The target is a MaoC-like domain-containing protein from Actinomadura, and the sequence used here may be one domain of it. Its binding site combined an exposed β-strand edge with a neighboring, largely hydrophobic surface formed by helices and loops. All the structures and binding effects described below were computed, and none was measured.

Target sequence: MPYTPADVLAAAPGTTLFTSDWIRVGPDDEAAFCAATFLREEYLGRRPSPVGAAGERAVSGFLLLSMLAVFHKRELRMTSGHALNYGLDRVRFFRSVPTGARVRLRAELAAAEQKTPDRIRLTTHNTLEVDDAESDAPSPAMTADWLLLLVLAP

Starting design, a 64-residue minibinder: MRIEFDAPSHDDADLDSLQLLSLLEDAGLTGFANPDRELRLSAEPYKDKDGKDRVRVVITIERV

At the start, the binder's second strand paired with the target's strand edge through backbone hydrogen bonds. Its first helix lay against target Phe33, Thr37 and Phe62, while a loop placed binder Phe32 among target Gly61, Leu64, Phe93, Arg95, Ser96 and Ala141. Each variant was made from, and compared with, the best design up to that point, called the current lead. All changes were in the binder.

Changing Ser22 to Arg, in the first helix, was predicted to stabilize the complex. Serine had only grazed target Phe33, Thr37 and Phe62, whereas arginine lay against these and target Leu39 and Ser60. Binder Glu25 also gained a hydrogen bond to target Ser60. The long side chain probably filled space that serine left empty. This variant became the current lead.

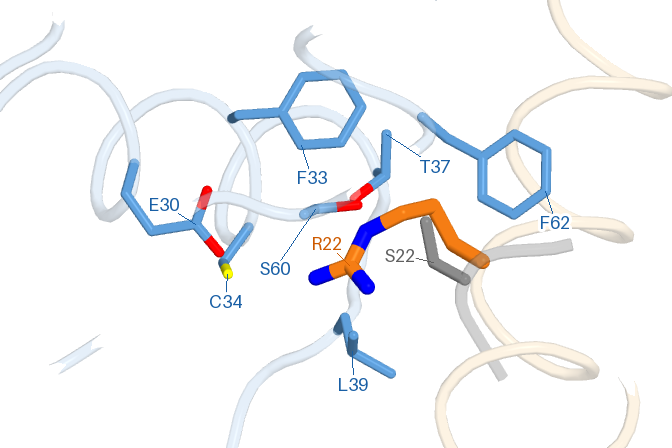
Ser22 to Arg near target Phe33, Thr37, Leu39, Ser60 and Phe62, with the old side chain gray, the new one orange and target residues blue. The close-ups each come from a single predicted structure, whose polar contacts are dashed; the text counts only contacts that most of the models share.

Arg40 to Tyr, in the second strand, was predicted to destabilize the complex greatly. Arginine had formed a salt bridge with target Asp89, and with tyrosine no reliable binding arrangement emerged. A rigid, neutral ring may have suited this acidic neighbor poorly.

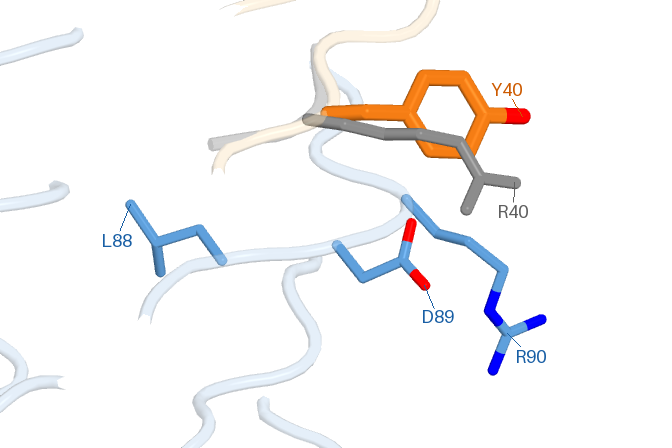
Arg40 to Tyr, laid onto the earlier design's pose, with target Leu88, Asp89 and Arg90.

A variant combining Leu21 to Ile with Ala43 to Val was expected to be a much weaker binder. Leu21 had rested on target Phe62 from the helix, and Ala43 had paired with the backbone of target Tyr86 from the strand. The variant could not be placed with confidence. Both new residues branch at the β-carbon, which helices tolerate less well than strands, so suspicion fell more on Ile21.

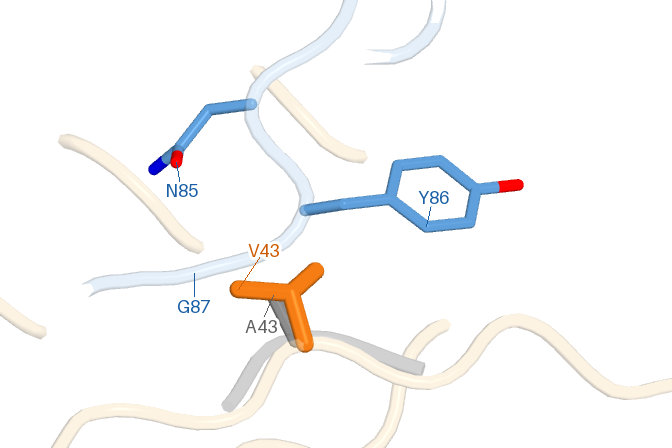
Ala43 to Val with target Asn85, Tyr86 and Gly87.

Predicted binding was sharply reduced by Leu39 to Glu together with Leu41 to Ile. Both positions had hydrogen-bonded to the target's strand edge, and binder Leu39 had also nestled against target Phe62 and Val91. No dependable model of the complex resulted. Burying a charge among nonpolar groups is costly, making glutamate the likelier cause, though it was not tested alone.

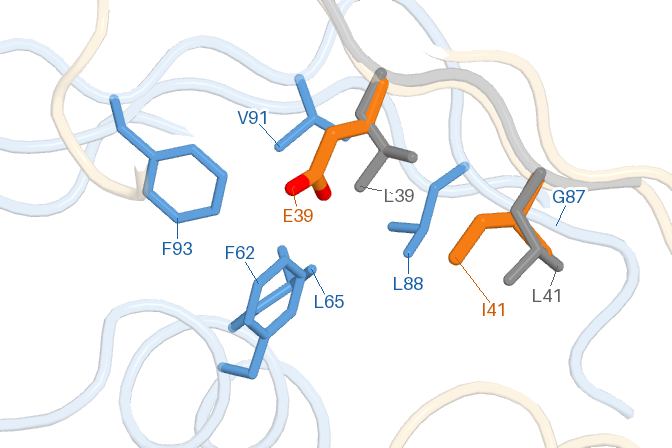
Leu39 to Glu and Leu41 to Ile, laid onto the earlier design's pose, with target Phe62, Leu65, Leu88, Val91 and Phe93.

His10 to Leu, in the helix, was predicted to be very harmful. Histidine had touched target Leu84 and Tyr86 and hydrogen-bonded to the backbone of target Asn85. Leucine made no lasting contact, and the backbone pairing of binder Ala43 with target Tyr86 also disappeared. The polar ring apparently helped secure this end of the interface.

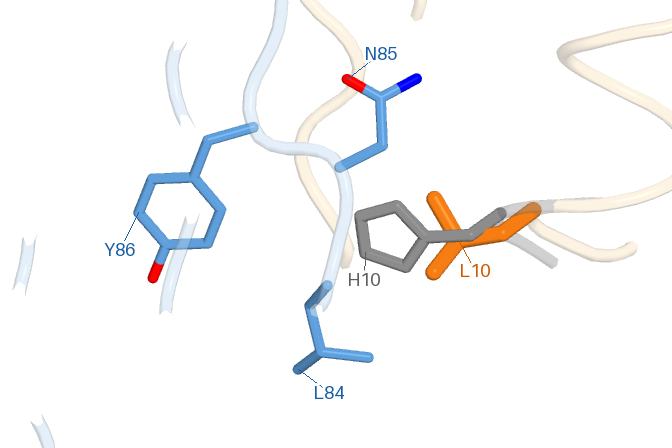
His10 to Leu with target Leu84, Asn85 and Tyr86.

Reversing a charge in the helix, Glu25 to Lys, greatly reduced predicted binding. Glutamate had hydrogen-bonded to target Ser60 and the backbone of target Gly61, and the lysine variant had no well-defined placement. A carboxylate can accept hydrogen bonds from hydroxyl and backbone NH groups, whereas charged lysine only donates, which probably explained the loss.

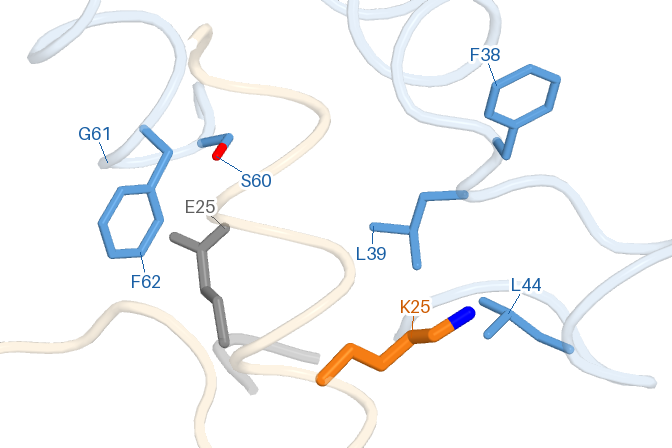
Glu25 to Lys, laid onto the earlier design's pose, with target Ser60, Gly61 and Phe62.

With Arg22 changed to Phe, the design was expected to be a far weaker binder. Arginine's broad contact, stretching from target Phe33 to Phe62, gave way to an uncertain binding arrangement. Size alone was evidently insufficient, and the space seemed to suit a flexible chain with a polar tip better than a rigid ring.

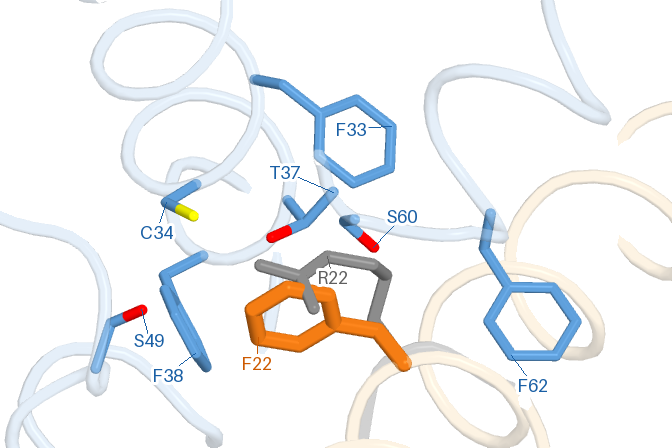
Arg22 to Phe with target Phe33, Thr37, Ser60 and Phe62.

Asp14 to Lys and Leu41 to Gln were together predicted to be strongly destabilizing. In the strand, Gln41 kept the backbone pairing with target Leu88. In the helix, Lys14 lost aspartate's hydrogen bond to target Asn85, and binder His10 came away from target Leu84, Asn85 and Tyr86. The lost contacts pointed toward position 14, without clearing the glutamine.

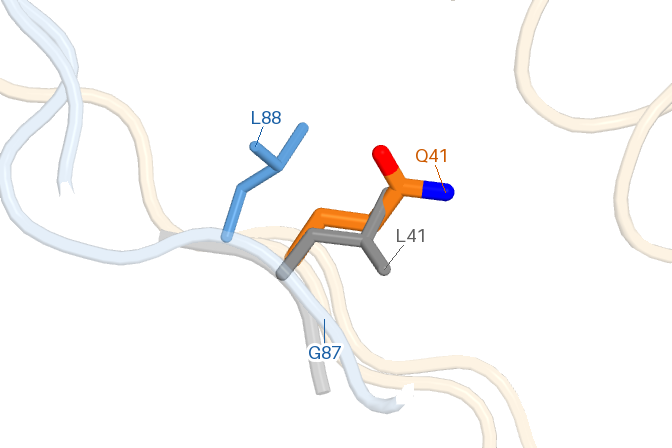
Leu41 to Gln with target Gly87 and Leu88.

Pairing Gln19 to His with Thr30 to Trp was predicted to do considerable harm. Gln19, in the helix, had lain against target Thr37 and Phe38, and Thr30, in the loop, against target Phe62. The variant's position on the target was unresolved. Tryptophan may have crowded the area around Phe62, but the two effects could not be separated.

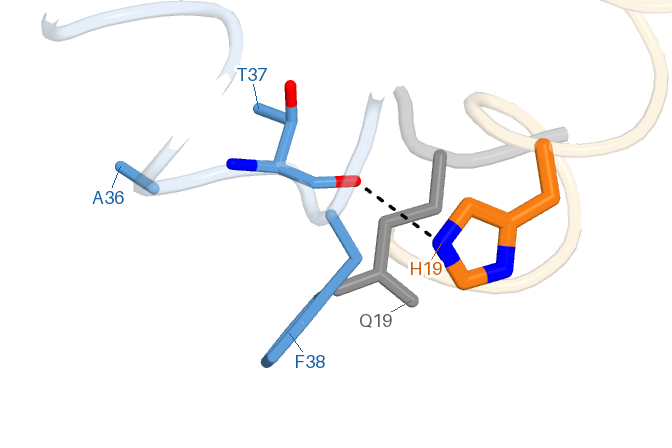
Gln19 to His with target Ala36, Thr37 and Phe38.

Predicted binding improved with Ala43 to Val and Thr60 to Val. Like alanine, Val43 paired with and leaned against target Tyr86, while position 60, in the third strand, had no persistent target contact before or after. Binder Arg40 even lost its salt bridge to target Asp89, so the contacts did not explain the gain. Valine's preference for strands may have helped at either position. The result also suggested that Ile21 had been the problem in the earlier Val43 variant. Both changes entered the current lead.

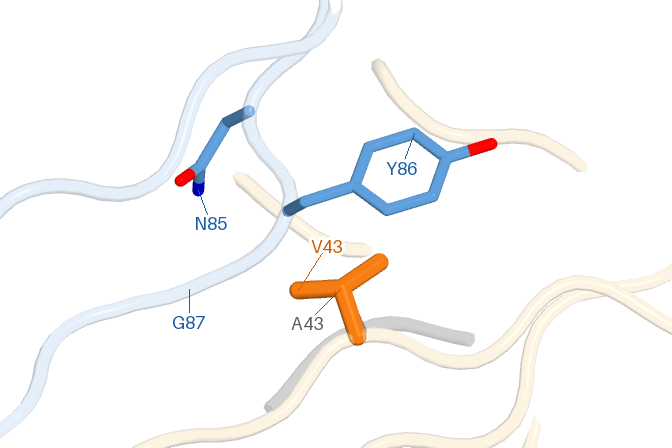
Ala43 to Val with target Asn85, Tyr86 and Gly87.

Lys47 to Arg left predicted binding essentially unchanged. Neither side chain at this second-strand position engaged the target steadily, and the charge was conserved. The current lead kept its lysine.

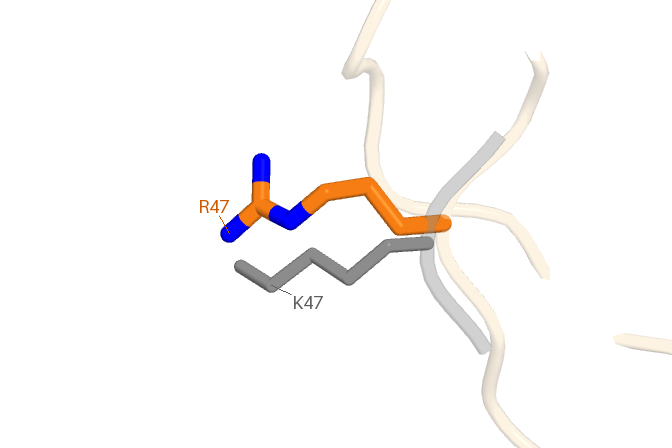
Lys47 to Arg, with no target residue close enough to be drawn.

The variant carrying Asp14 to Gln and Val64 to Trp was expected to be a much weaker binder. Gln14 still hydrogen-bonded to target Asn85, and the terminal Trp64 still touched target Arg92. Binder Asp26 gained a hydrogen bond to the backbone of target Ser49, but binder His10 lost its bond to Asn85 and its contact with target Tyr86. As with Lys14, a longer residue may have unsettled the histidine, although each came with a second change.

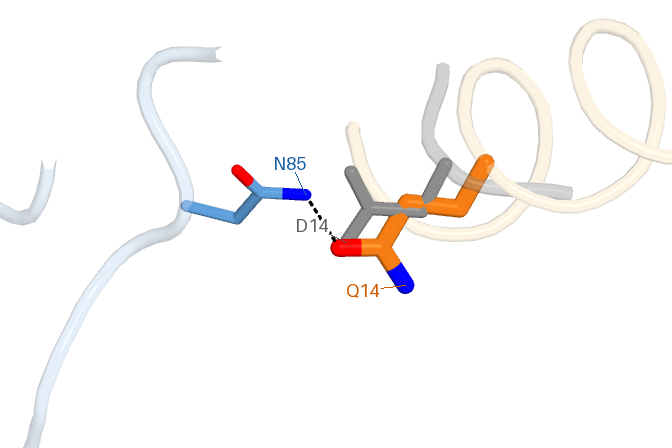
Asp14 to Gln with target Asn85.

Combining His10 to Leu with Phe32 to Val was predicted to destabilize the complex severely. Leu10 touched only target Leu84, again lacking the bond to Asn85. Of the pocket that had surrounded the loop's phenylalanine, Val32 reached only target Phe93. Valine was probably too small, but Leu10 had already been predicted to be very harmful alone.

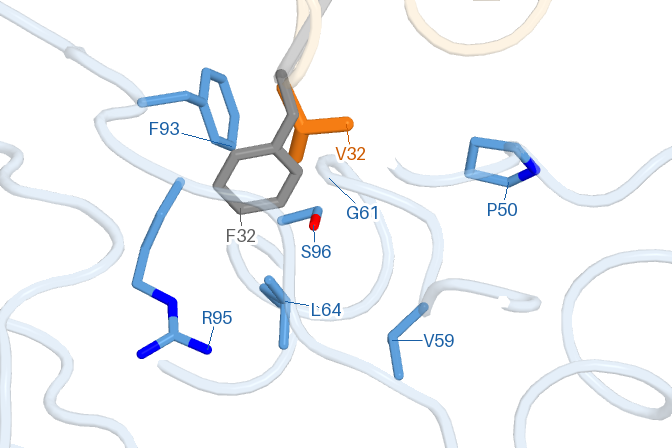
Phe32 to Val with target Gly61, Leu64, Phe93, Arg95 and Ser96.

Leu18 to Gln with Phe32 to Leu brought a large reduction in predicted binding. Leu18 had sat firmly against target Phe33, Thr37 and Phe62, whereas polar glutamine only skimmed the surface. Leu32 touched target Pro50 and Ser96 and missed the rest of the pocket. New contacts elsewhere, including a backbone pairing of binder Asn34 with target Phe93, apparently could not offset the poorer hydrophobic fit.

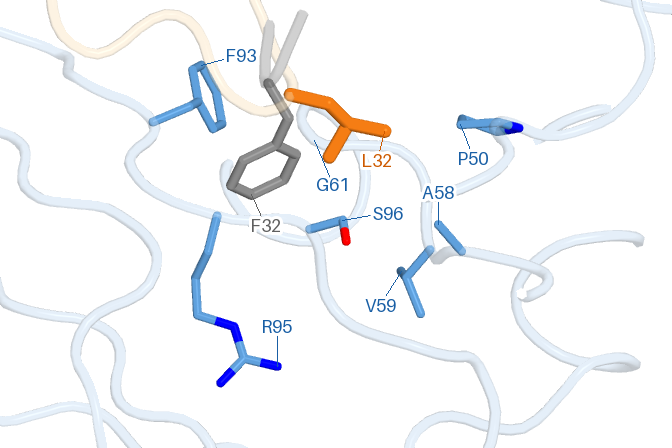
Phe32 to Leu with target Pro50, Gly61, Phe93, Arg95 and Ser96.

The changes Leu18 to Met and Thr30 to Ser were jointly predicted to be very harmful. Ser30 still touched target Phe62, but Met18 made only glancing contacts with leucine's former partners and with target Leu65 and Ser66. Binder Phe32 also lost contact with target Ala141. Leucine's branched shape may have mattered as well as its hydrophobicity, though serine could have contributed.

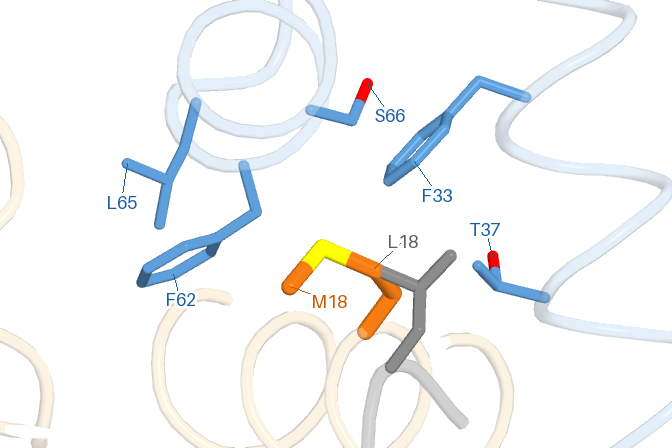
Leu18 to Met with target Phe33, Thr37, Phe62, Leu65 and Ser66.

Changing Leu21 to Phe was predicted to destabilize the complex markedly. The ring still met target Phe62, but the surrounding contacts shifted. Binder Leu18 left target Thr37 and reached Ser66, binder Glu25 no longer rested against target Ser60, and binder Leu41 gained contact with target Gly87 and Leu88. Together with the Ile21 variant, this suggested that the helix needed leucine's particular shape here to sit properly.

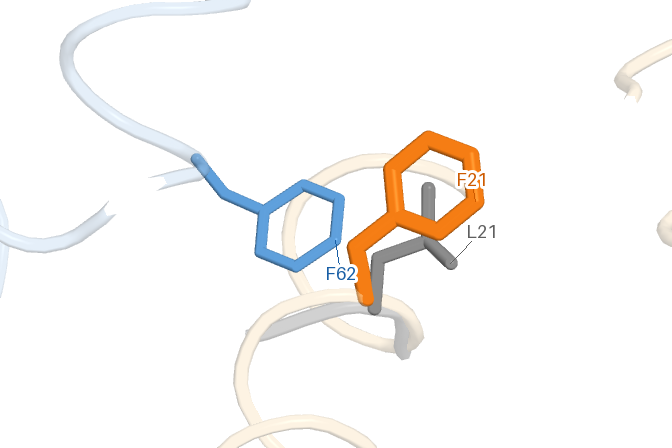
Leu21 to Phe with target Phe62.

Predicted binding was reduced when Leu23 to Phe accompanied Phe32 to Leu. In the helix, Phe23 lost leucine's contact with target Leu39, and Leu32 again reached only target Pro50 and Ser96. The salt bridge between binder Asp26 and target Arg46 also vanished, as did binder Leu18's contact with target Phe62. An underfilled pocket at position 32 was again a plausible contributor.

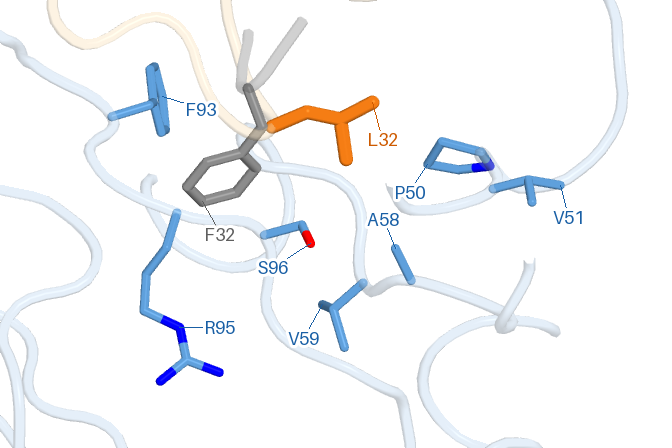
Phe32 to Leu with target Pro50, Phe93, Arg95 and Ser96.

Arg40 to Lys was predicted to be harmless, with no clear benefit. Lysine kept the contact with target Asp89 and restored the salt bridge, and binder Glu38 no longer sat close to that like charge. Either flexible, positive side chain seemed acceptable, and the salt bridge itself appeared to add little. Arginine stayed in the current lead.

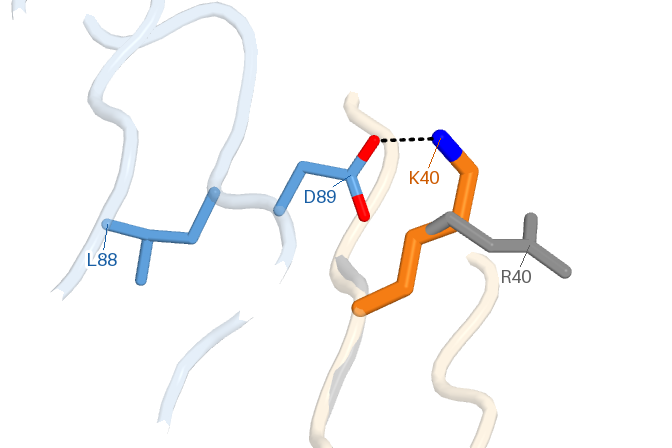
Arg40 to Lys with target Leu88 and Asp89.

With Arg37 to Thr and Leu41 to Val, both in the second strand, the design was expected to be a stronger binder. Thr37 preserved the backbone hydrogen bond to target Arg92, while Val41 kept its pairing with target Leu88 and now also nestled against it. That added contact, the removal of a positive charge near Arg92, or the strand preference of both new residues could have accounted for the gain. Both changes were kept.

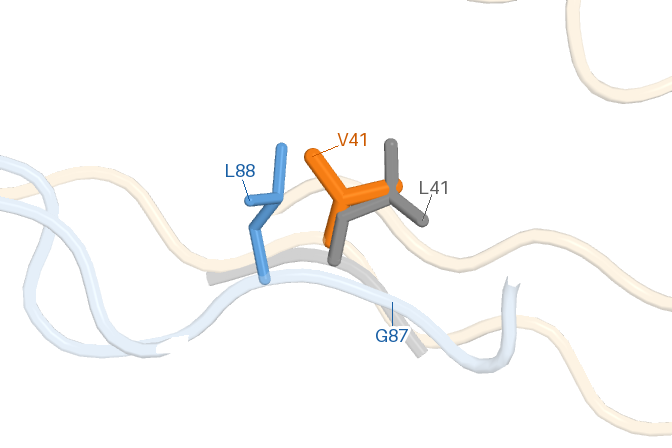
Leu41 to Val with target Gly87 and Leu88.

This variant was the best overall. It carried Ser22 to Arg, Arg37 to Thr, Leu41 to Val, Ala43 to Val and Thr60 to Val, had a confidently modelled interface, and was expected to be a much stronger binder than the starting design.

Final design: MRIEFDAPSHDDADLDSLQLLRLLEDAGLTGFANPDTELRVSVEPYKDKDGKDRVRVVIVIERV

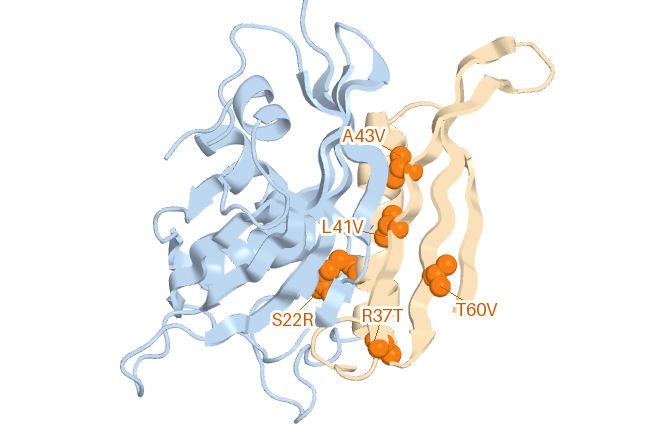
The whole final complex, with the target pale blue, the binder pale orange and side chains that differ from the start as orange spheres.

For this target, the predictions favored a binder strand paired with the edge running from target Tyr86 to Arg92. Along that strand they favored hydrophobic Leu39 against target Phe62 and Val91, and arginine or lysine at position 40 beside target Asp89. The β-branched Thr37, Val41 and Val43 suited it too, although each arrived with another change.

On the binder's helix, the predictions favored Leu18 and Leu21 against the patch around target Phe33 and Phe62, with the long, flexible Arg22 alongside. They also favored Glu25 as a hydrogen-bond partner for target Ser60 and Gly61, and His10 and probably Asp14 at target Asn85. In the binder's loop, Phe32 filled the pocket near target Leu64 and Phe93 better than the smaller residues tried.

The predictions argued most directly against aromatic rings at binder positions 21, 22 and 40, a positive charge at 25, and loss of the polar ring at 10. Paired changes also cautioned against a charge at 39, a longer residue at 14, replacing leucine at 18 and shrinking the side chain at 32.